# Nanobody mutants against a plasmid stabilization system protein

Target, a plasmid stabilization system protein from Eubacteriales: MYQVDISPSANHILNMYTDFCVRDNGMECALRLLDSYDEKISFLEMQPKIGCSRLKYIPDKYRVLNFWPHLWFVFQIYEDSQVVKIEYIIDDRQNYGPFLR

Starting nanobody binder, numbered sequentially along the chain: QVQLVESGGGLVQAGGSLRLSCVVSGSVKDVRFGGWYRQAPGKQRELVAAIIGGKGTKYVDSVKGRFTISKDNAKKTVYLQMNSLKPEDTADYFCNLRVGQWHPFNVWGQGTQVTVSS

Predicted complex (target, then binder):
């Protein structure tokens, strides 16, 4: 079972999209977003290597996992420490490739 | 283990104010949702106020303009400022938090009693 850590920048993006949900669709949208986030965190704790995709402009060292429409975890797996590190959350409607390292 | 510590309840006269605090005890990284609920004798627990994300809030109609929910992420604390209290606000108040990204649970406090005398 892996420990899943979220970077400060990814956490900020999560909060920002949660706020967009409240603004545009109400509190229940935001709660559903957090439920989907929590579900996929649980998936990464158990099976971080399964079902992963690649997106354009994402460096090969990262794995991605969709957790909400257009929103993806960008993460790495550290087997020695049994840690999954979510480095970024990205919106696939934007071009992030040049900025990810 | 993760525990919620609720404080700020008590006896107050109508028109008075109380501030409830809910702080996470233990090792948690984030508070993503905070809600205050209340339960009067013989009634079901009802949502009073909720805060989510950076600034999203919701209140039950009977407390709008009188109660304010807020969150301090650095302190892992959710507050409920209760002004202009009425006897019908008398209830046990419970904090519910959604914390952490590795073990996302609904965590509930033990409750704190608020009694508003006329």
């Amino acid at each position: 079972m892996y420990q899943v850590d979220i970077s400060p920048s990814a956490n900020h993006i999560l909060n920002m999209y949660t706020d967009f949900c409240v603004r545009d669709n109400g509190m229940e949208c935001a709660l559903r977003l957090l439920d989907s986030y929590d579900e996929k965190i649980s998936f990464l704790e158990m099976q971080p290597k399964i079902g992963c995709s690649r997106l354009k402009y994402i460096p090969d060292k990262y794995r991605v996992l969709n957790f909400w429409p257009h929103l993806w975890f960008v993460f790495q797996i550290y087997e020695d420490s049994q840690v999954v590190k979510i480095e970024y959350i990205i919106d696939d409607r934007q071009n992030y490739g040049p900025f990810l390292r | 283990q993760v525990q919620l510590v609720e404080s700020g309840g008590g006896l107050v006269q109508a028109g008075g104010s109380l501030r409830l605090s809910c702080v996470v005890s233990g090792s948690v990284k984030d508070v993503r949702f905070g809600g205050w609920y209340r339960q009067a004798p013989g009634k079901q627990r009802e949502l009073v106020a909720a805060i989510i994300g950076g600034k999203g809030t919701k209140y039950v109609d009977s407390v709008k303009g009188r109660f304010t929910i807020s969150k301090d992420n650095a302190k892992k604390t959710v507050y409920l400022q209760m002004n202009s209290l009425k006897p019908e606000d008398t209830a046990d108040y419970f904090c519910n938090l959604r914390v952490g990204q590795w073990h996302p649970f609904n965590v509930w406090g033990q409750g704190t009693q608020v009694t508003v005398s006329s």

All structures and outcomes here were predicted by computer, and no binding was measured.

1. Binding-wise, the Arg32→Ser/Ile52→Thr mutant was predicted to be impaired relative to the starting design, which remained the working design. In CDR1, Arg32 had hydrogen-bonded to target Asn11 and Tyr37, while Ile52 in CDR2 had rested on target Thr18, Met27, Ala30, Leu31 and Leu34. The mutant could not be placed reliably, so its contacts were unknown.

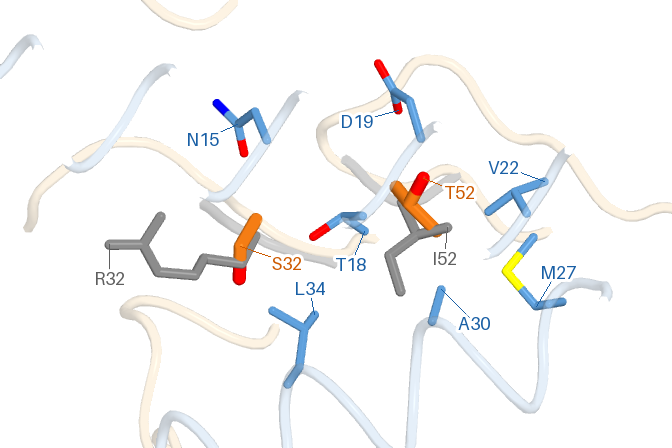
Arg32→Ser/Ile52→Thr overlaid on the earlier pose near target Met27 and Leu34, with old side chains gray, new ones orange and target residues blue. These views use one predicted model apiece and draw its polar contacts as dashes; a bond that most other predictions lack is treated as absent in the text.

2. For Arg32→Tyr/Arg98→Asn, the computed verdict was detrimental. Arg98, in CDR3, had formed a salt bridge with target Asp35, which neutral asparagine cannot do. With both arginines changed and no trustworthy pose, neither mutation could be singled out.

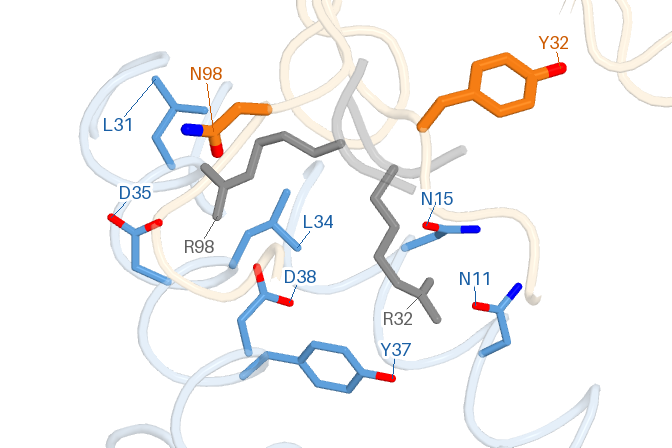
Arg32→Tyr/Arg98→Asn overlaid on the earlier pose near target Asn11 and Asp35.

3. With Lys29→Arg/Arg98→His, the modelled binder appeared to bind less tightly. Lys29 (CDR1) had only grazed target Asp5. Histidine, short and mostly neutral, was probably a poor partner for target Asp35, though the pose was too uncertain to tell.

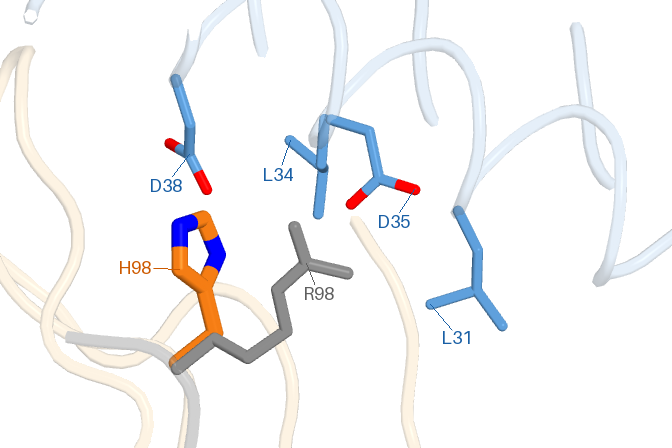
Arg98→His overlaid on the earlier pose near target Leu31 and Asp35.

4. In simulations, Asp30→Thr/Arg98→Lys was predicted to bind less favorably than the working design. Lysine kept the positive charge, but Asp30 (CDR1), which had hydrogen-bonded to target Asn11, was replaced too. No dependable pose emerged to separate the effects.

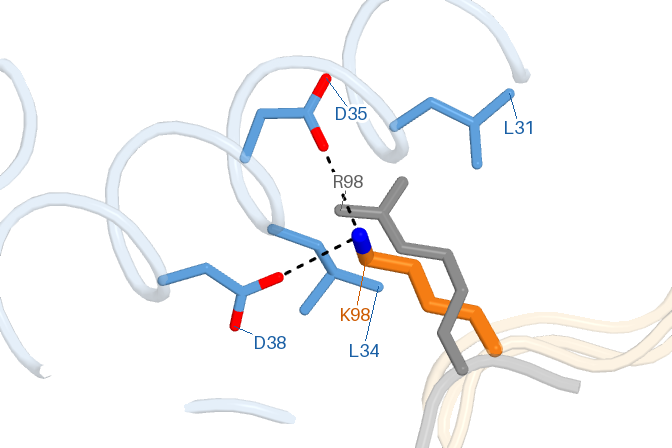
Arg98→Lys near target Leu31 and Asp35.

5. In the Trp102→Arg/Pro104→Ile mutant, the predicted hold on the target was far stronger, and it became the working design. In CDR3, Trp102 had made only glancing contacts, whereas Arg102 lay against target Val4. Pro104 had touched target Asp38; Ile104 also reached Leu34 and Tyr37 and made a backbone hydrogen bond to Asp38, plausibly using the amide hydrogen that proline lacks. Target Tyr37 traded its hydrogen bond with binder Arg32 for one with the Gln101 backbone. Either mutation could have driven the gain.

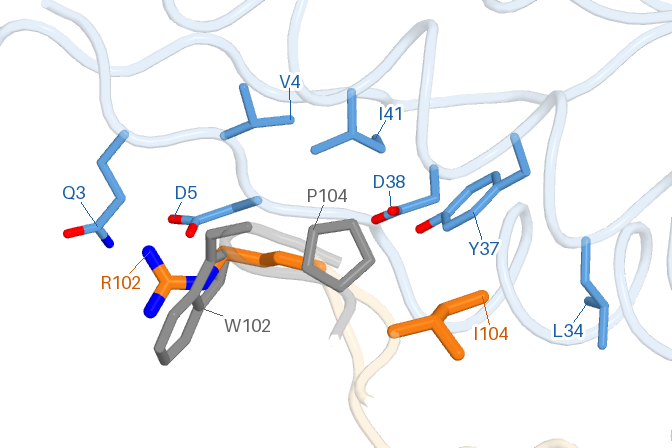
Trp102→Arg/Pro104→Ile near target Val4, Leu34, Tyr37 and Asp38.

6. Gly53→Ser/His103→Asn was predicted to impair binding severely. Gly53 (CDR2) had merely skirted the target, but His103 (CDR3) had hydrogen-bonded to target Asp38 and Glu45 and touched Ser42. Losing a ring that bridged two carboxylates seemed the likelier cause, but no reliable pose was available to check.

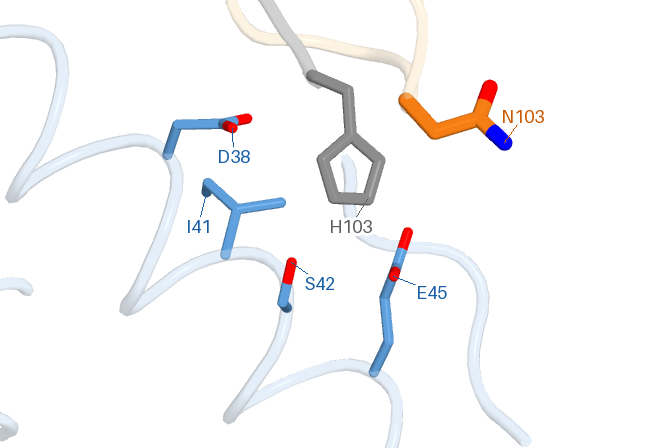
His103→Asn overlaid on the earlier pose near target Asp38, Ser42 and Glu45.

7. The computed verdict on Arg32→Pro was detrimental. Proline kept the contact with target Leu34 but could not hydrogen-bond to Asn11, and binder Ile52 lost target Thr18, Ala30 and Leu31. New hydrogen bonds from binder Lys29 and Arg102 to the target backbone evidently did not compensate.

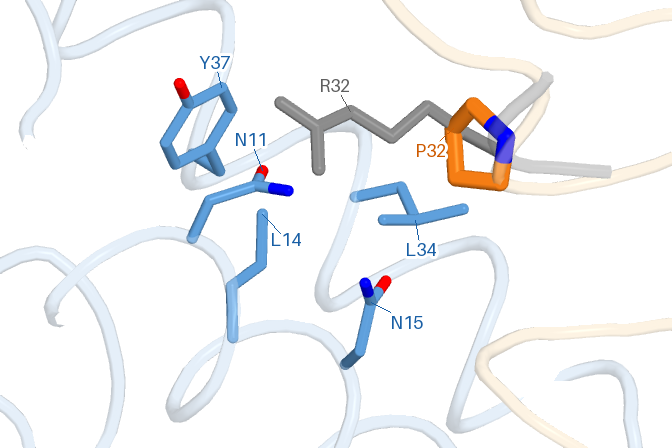
Arg32→Pro near target Asn11 and Leu34.

8. With Arg98→Tyr, the modelled binder appeared to bind far less tightly and had no well-defined pose. Arg98 had lain against target Leu31 while pairing with Asp35. This single mutation suggested that a rigid, neutral ring was a poor substitute for that flexible, charged chain.

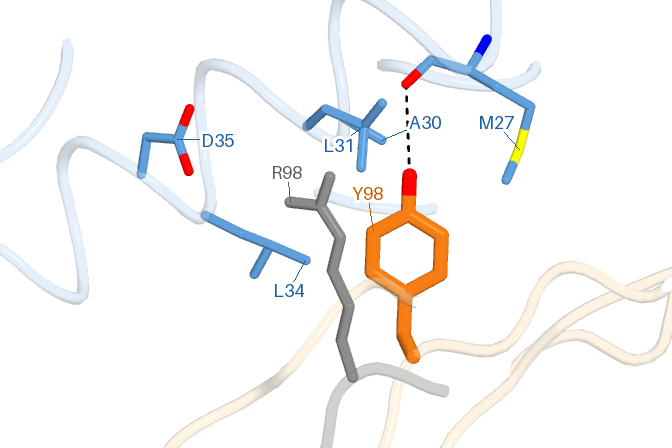
Arg98→Tyr near target Leu31, Leu34 and Asp35.

9. In simulations of the complex, Arg32→Tyr/Phe33→Leu was computed to bind less favorably than the working design. Tyr32 kept the hydrogen bond to target Asn11 and added contacts with Leu14 and Asn15. Leu33 (CDR1) extended phenylalanine's footprint on target Met27 and Leu31 to Thr18, Ala30 and Leu34, while binder Ile52 gave up part of that patch. The contacts did not explain the decline.

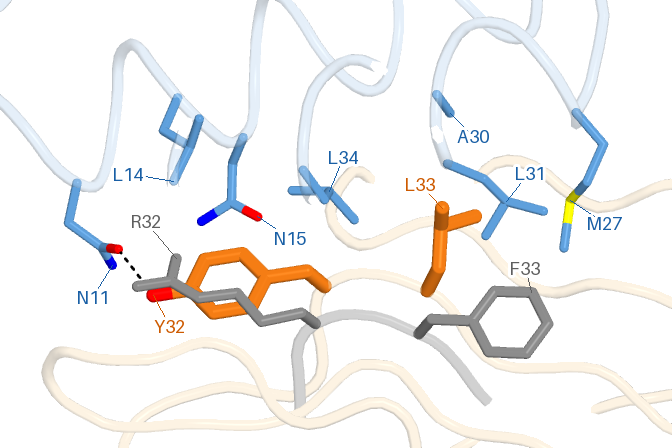
Arg32→Tyr/Phe33→Leu near target Asn11, Met27 and Leu34.

10. In the Gly53→Arg mutant, the predicted hold was essentially unchanged, and the mutation was not kept. Arginine reached target Asn15, but binder Gly54 lost its backbone hydrogen bond to target Asp19, and Ile52 lost target Ala30 and Leu31. Gain and losses may have cancelled.

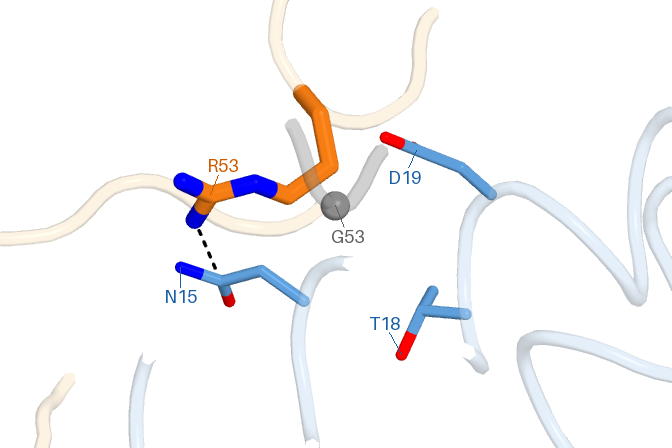
Gly53→Arg near target Asn15 and Asp19.

11. Phe33→Ile was predicted to improve binding and joined the working design. Isoleucine kept target Met27 and Leu31 and added Ala30 and Leu34, while binder Ile52 ceded Ala30 and Leu31. A compact, branched side chain probably fitted this nonpolar helical surface better than a flat ring.

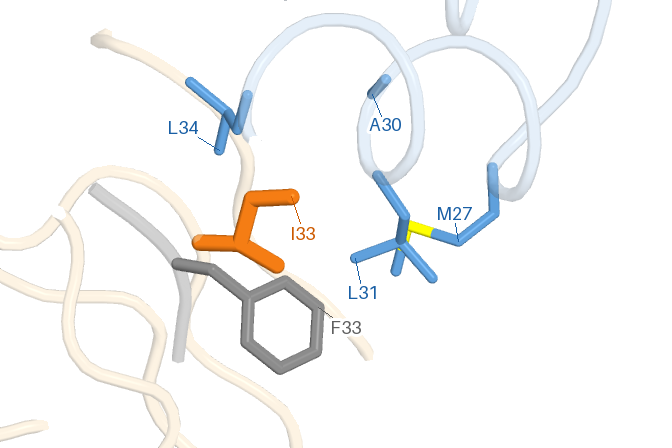
Phe33→Ile near target Met27, Ala30, Leu31 and Leu34.

12. Arg32→Tyr/Arg98→Tyr was computed to be detrimental. Tyr32 hydrogen-bonded to target Asn11 but not Asn15, both of which Arg32 had engaged in the working design. Tyr98 covered target Leu31 and Leu34 without the Asp35 salt bridge, and binder Ile33 lost most of its patch. These losses apparently outweighed new hydrogen bonds elsewhere.

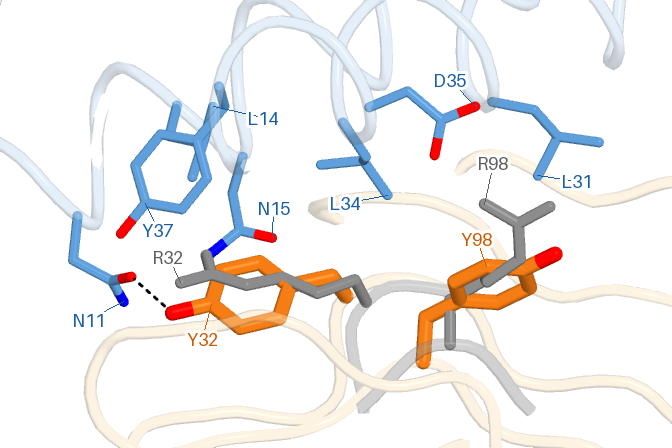
Arg32→Tyr/Arg98→Tyr near target Asn11, Asn15 and Asp35.

13. With Ile52→Thr/Gly53→Asn, the modelled binder appeared to bind more tightly, and both mutations were carried forward. Thr52 kept target Val22, gave up Thr18 and Met27, and hydrogen-bonded to Asp19; Asn53 settled against target Asn15. Binder Ile33 picked up target Thr18 but lost Leu31, and framework Leu47 reached target Met27. With neighbors covering the nonpolar patch, position 52 could perhaps afford a hydroxyl that it could not in mutant 1, though neither mutation was tested alone.

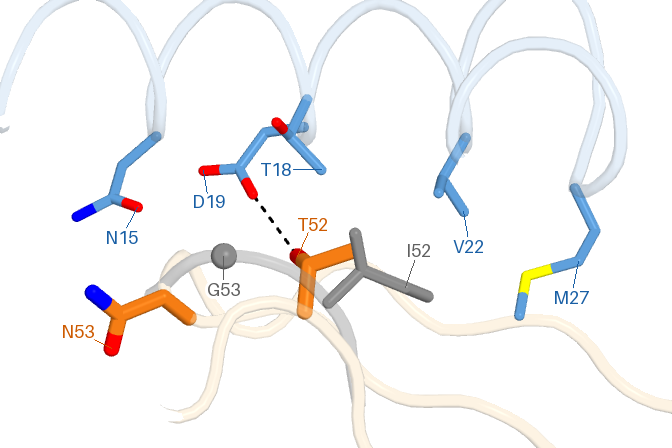
Ile52→Thr/Gly53→Asn near target Asn15, Asp19 and Val22.

14. In simulations, Arg32→Ser/Gly56→Ser was predicted to bind far less favorably than the working design. Ser56 (CDR2) touched target Val22, where glycine had made no lasting contact. Ser32, however, seemed too short to replace arginine's hydrogen bonds to target Asn11 and Asn15 or its contact with Leu14. Binder Asp30 also lost target Asn11, and Ile104 lost its packing against target Asp38.

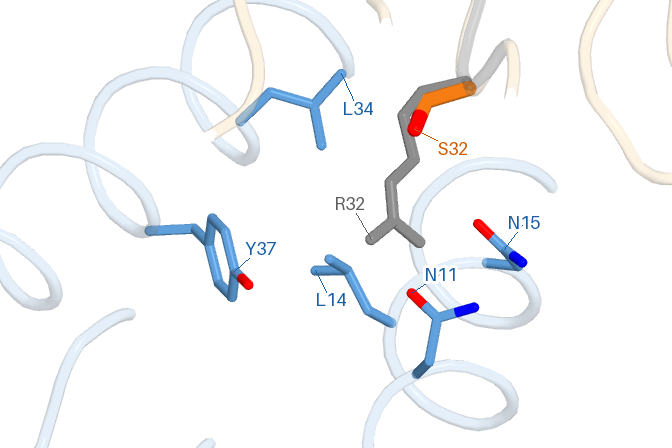
Arg32→Ser near target Asn11, Leu14 and Asn15.

15. In the Arg32→Gln/Arg98→Glu mutant, the predicted hold was far weaker, and the pose was unreliable. Glutamine shortened the side chain facing the two target asparagines. Glutamate put a negative charge where arginine had paired with target Asp35, so repulsion may have contributed.

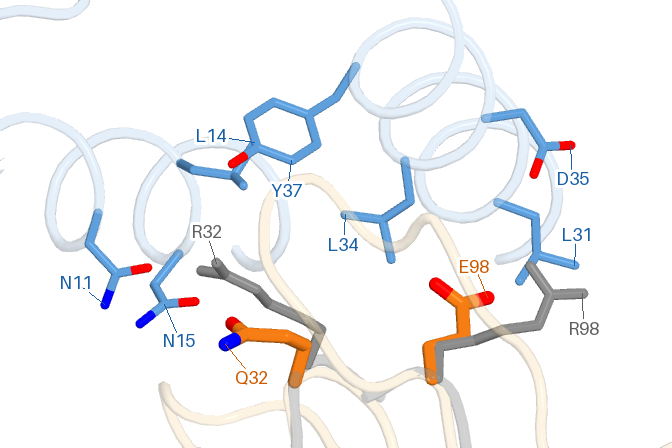
Arg32→Gln/Arg98→Glu overlaid on the earlier pose near target Asn11, Asn15 and Asp35.

16. Binding-wise, Lys58→Tyr/Arg98→Leu was predicted to be about unchanged, and it was not adopted. Leu98 lost the salt bridge to target Asp35 and only brushed Leu31 and Leu34. In CDR2, Tyr58 lay against target Met27, whereas lysine had just grazed Val22. The salt bridge was thus dispensable here, possibly because the new aromatic contact offset it.

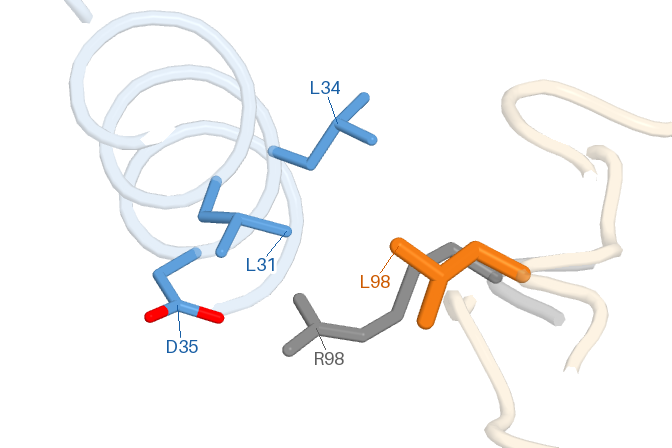
Arg98→Leu near target Leu31, Leu34 and Asp35.

17. For Arg32→Trp/Gly54→His, the computed verdict was detrimental. His54 (CDR2) touched target Asn15 and hydrogen-bonded to Asp19, as the glycine backbone had. Trp32 covered arginine's site but hydrogen-bonded to neither target Asn11 nor Asn15, and binder Asp30 lost its bond to Asn11. Bulk apparently did not replace those polar links, even with binder Asn53 now bonding to target Asn15.

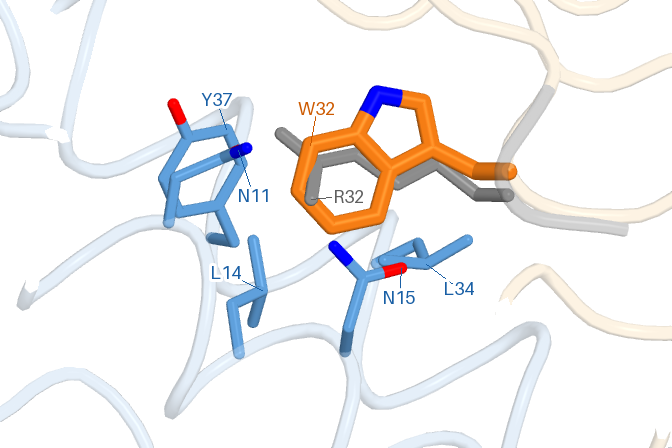
Arg32→Trp near target Asn11, Leu14 and Asn15.

18. With Gly56→Val/Gln101→Thr, the modelled binder appeared to bind more tightly, and this became the working design. Val56 nestled against target Asp19, Val22 and Arg23, a surface glycine had left unused, and binder Asn53 gained a hydrogen bond to target Asn15. Thr101 (CDR3) kept glutamine's backbone hydrogen bond to target Tyr37. The contacts pointed toward valine, but its contribution was not isolated.

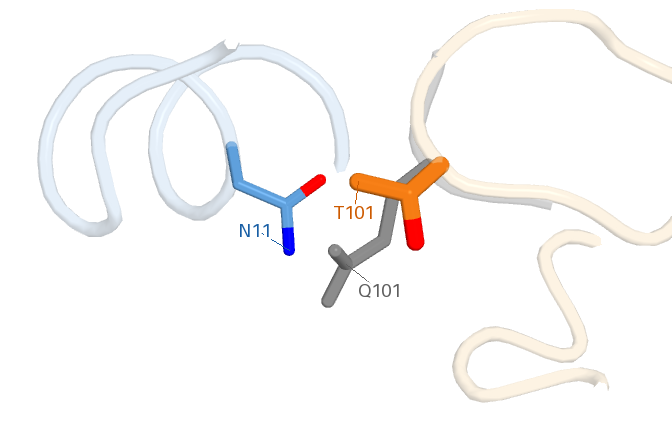
Gln101→Thr with target Asn11.

19. In simulations of the complex, Arg32→Met/Arg98→Trp was computed to bind far less favorably than the working design. Both new side chains kept their nonpolar contacts, but the hydrogen bonds to target Asn11 and Asn15 and the salt bridge to Asp35 disappeared. Binder Asp30, Asn53 and Gly54 also lost hydrogen bonds, suggesting that the disturbance spread across CDR1 and CDR2.

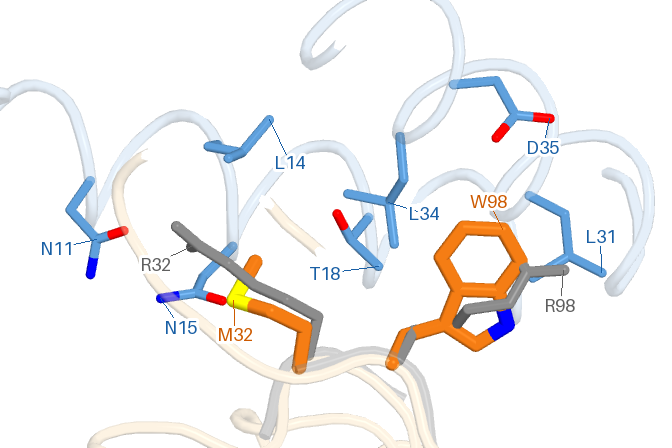
Arg32→Met/Arg98→Trp near target Asn11, Asn15, Leu34 and Asp35.

The best design was mutant 18, with a confidently modelled interface and far better predicted binding than the start. It carried Phe33→Ile/Ile52→Thr/Gly53→Asn/Gly56→Val/Gln101→Thr/Trp102→Arg/Pro104→Ile.

Final sequence: QVQLVESGGGLVQAGGSLRLSCVVSGSVKDVRIGGWYRQAPGKQRELVAAITNGKVTKYVDSVKGRFTISKDNAKKTVYLQMNSLKPEDTADYFCNLRVGTRHIFNVWGQGTQVTVSS

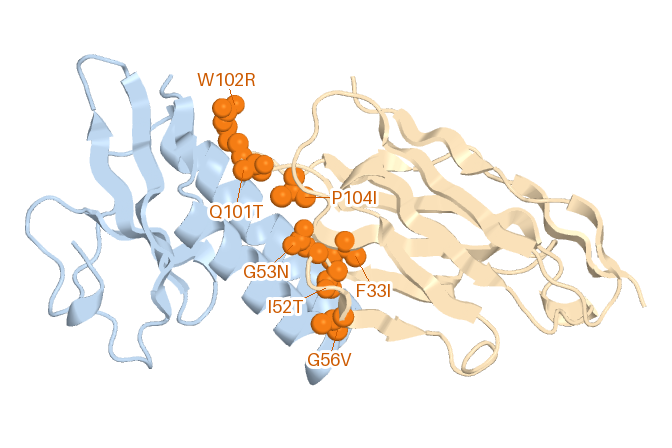
The final complex, with the target pale blue, the binder pale orange and side chains that differ from the start as orange spheres.

The predictions favored nonpolar cover for target Met27, Ala30, Leu31 and Leu34, bordered by polar partners. In CDR1, that meant a branched Ile33, with Asp30 and the long donor Arg32 serving target Asn11, and Arg32 also Asn15. In CDR2, they favored small polar residues at 52 and 53 and the Gly54 backbone facing target Asn15 and Asp19, with Val56 against Val22. In CDR3, they favored Arg98 at target Asp35, His103 between Asp38 and Glu45, and the pairing of Arg102 at target Val4 with Ile104 at Leu34, Tyr37 and Asp38. Most of these preferences rested on paired mutations.

The predictions argued against replacing Arg32, since every mutant that did so fared worse, and against aromatic or acidic residues at 98, where only leucine, alongside Tyr58, broke even. More cautiously, they also argued against giving up His103.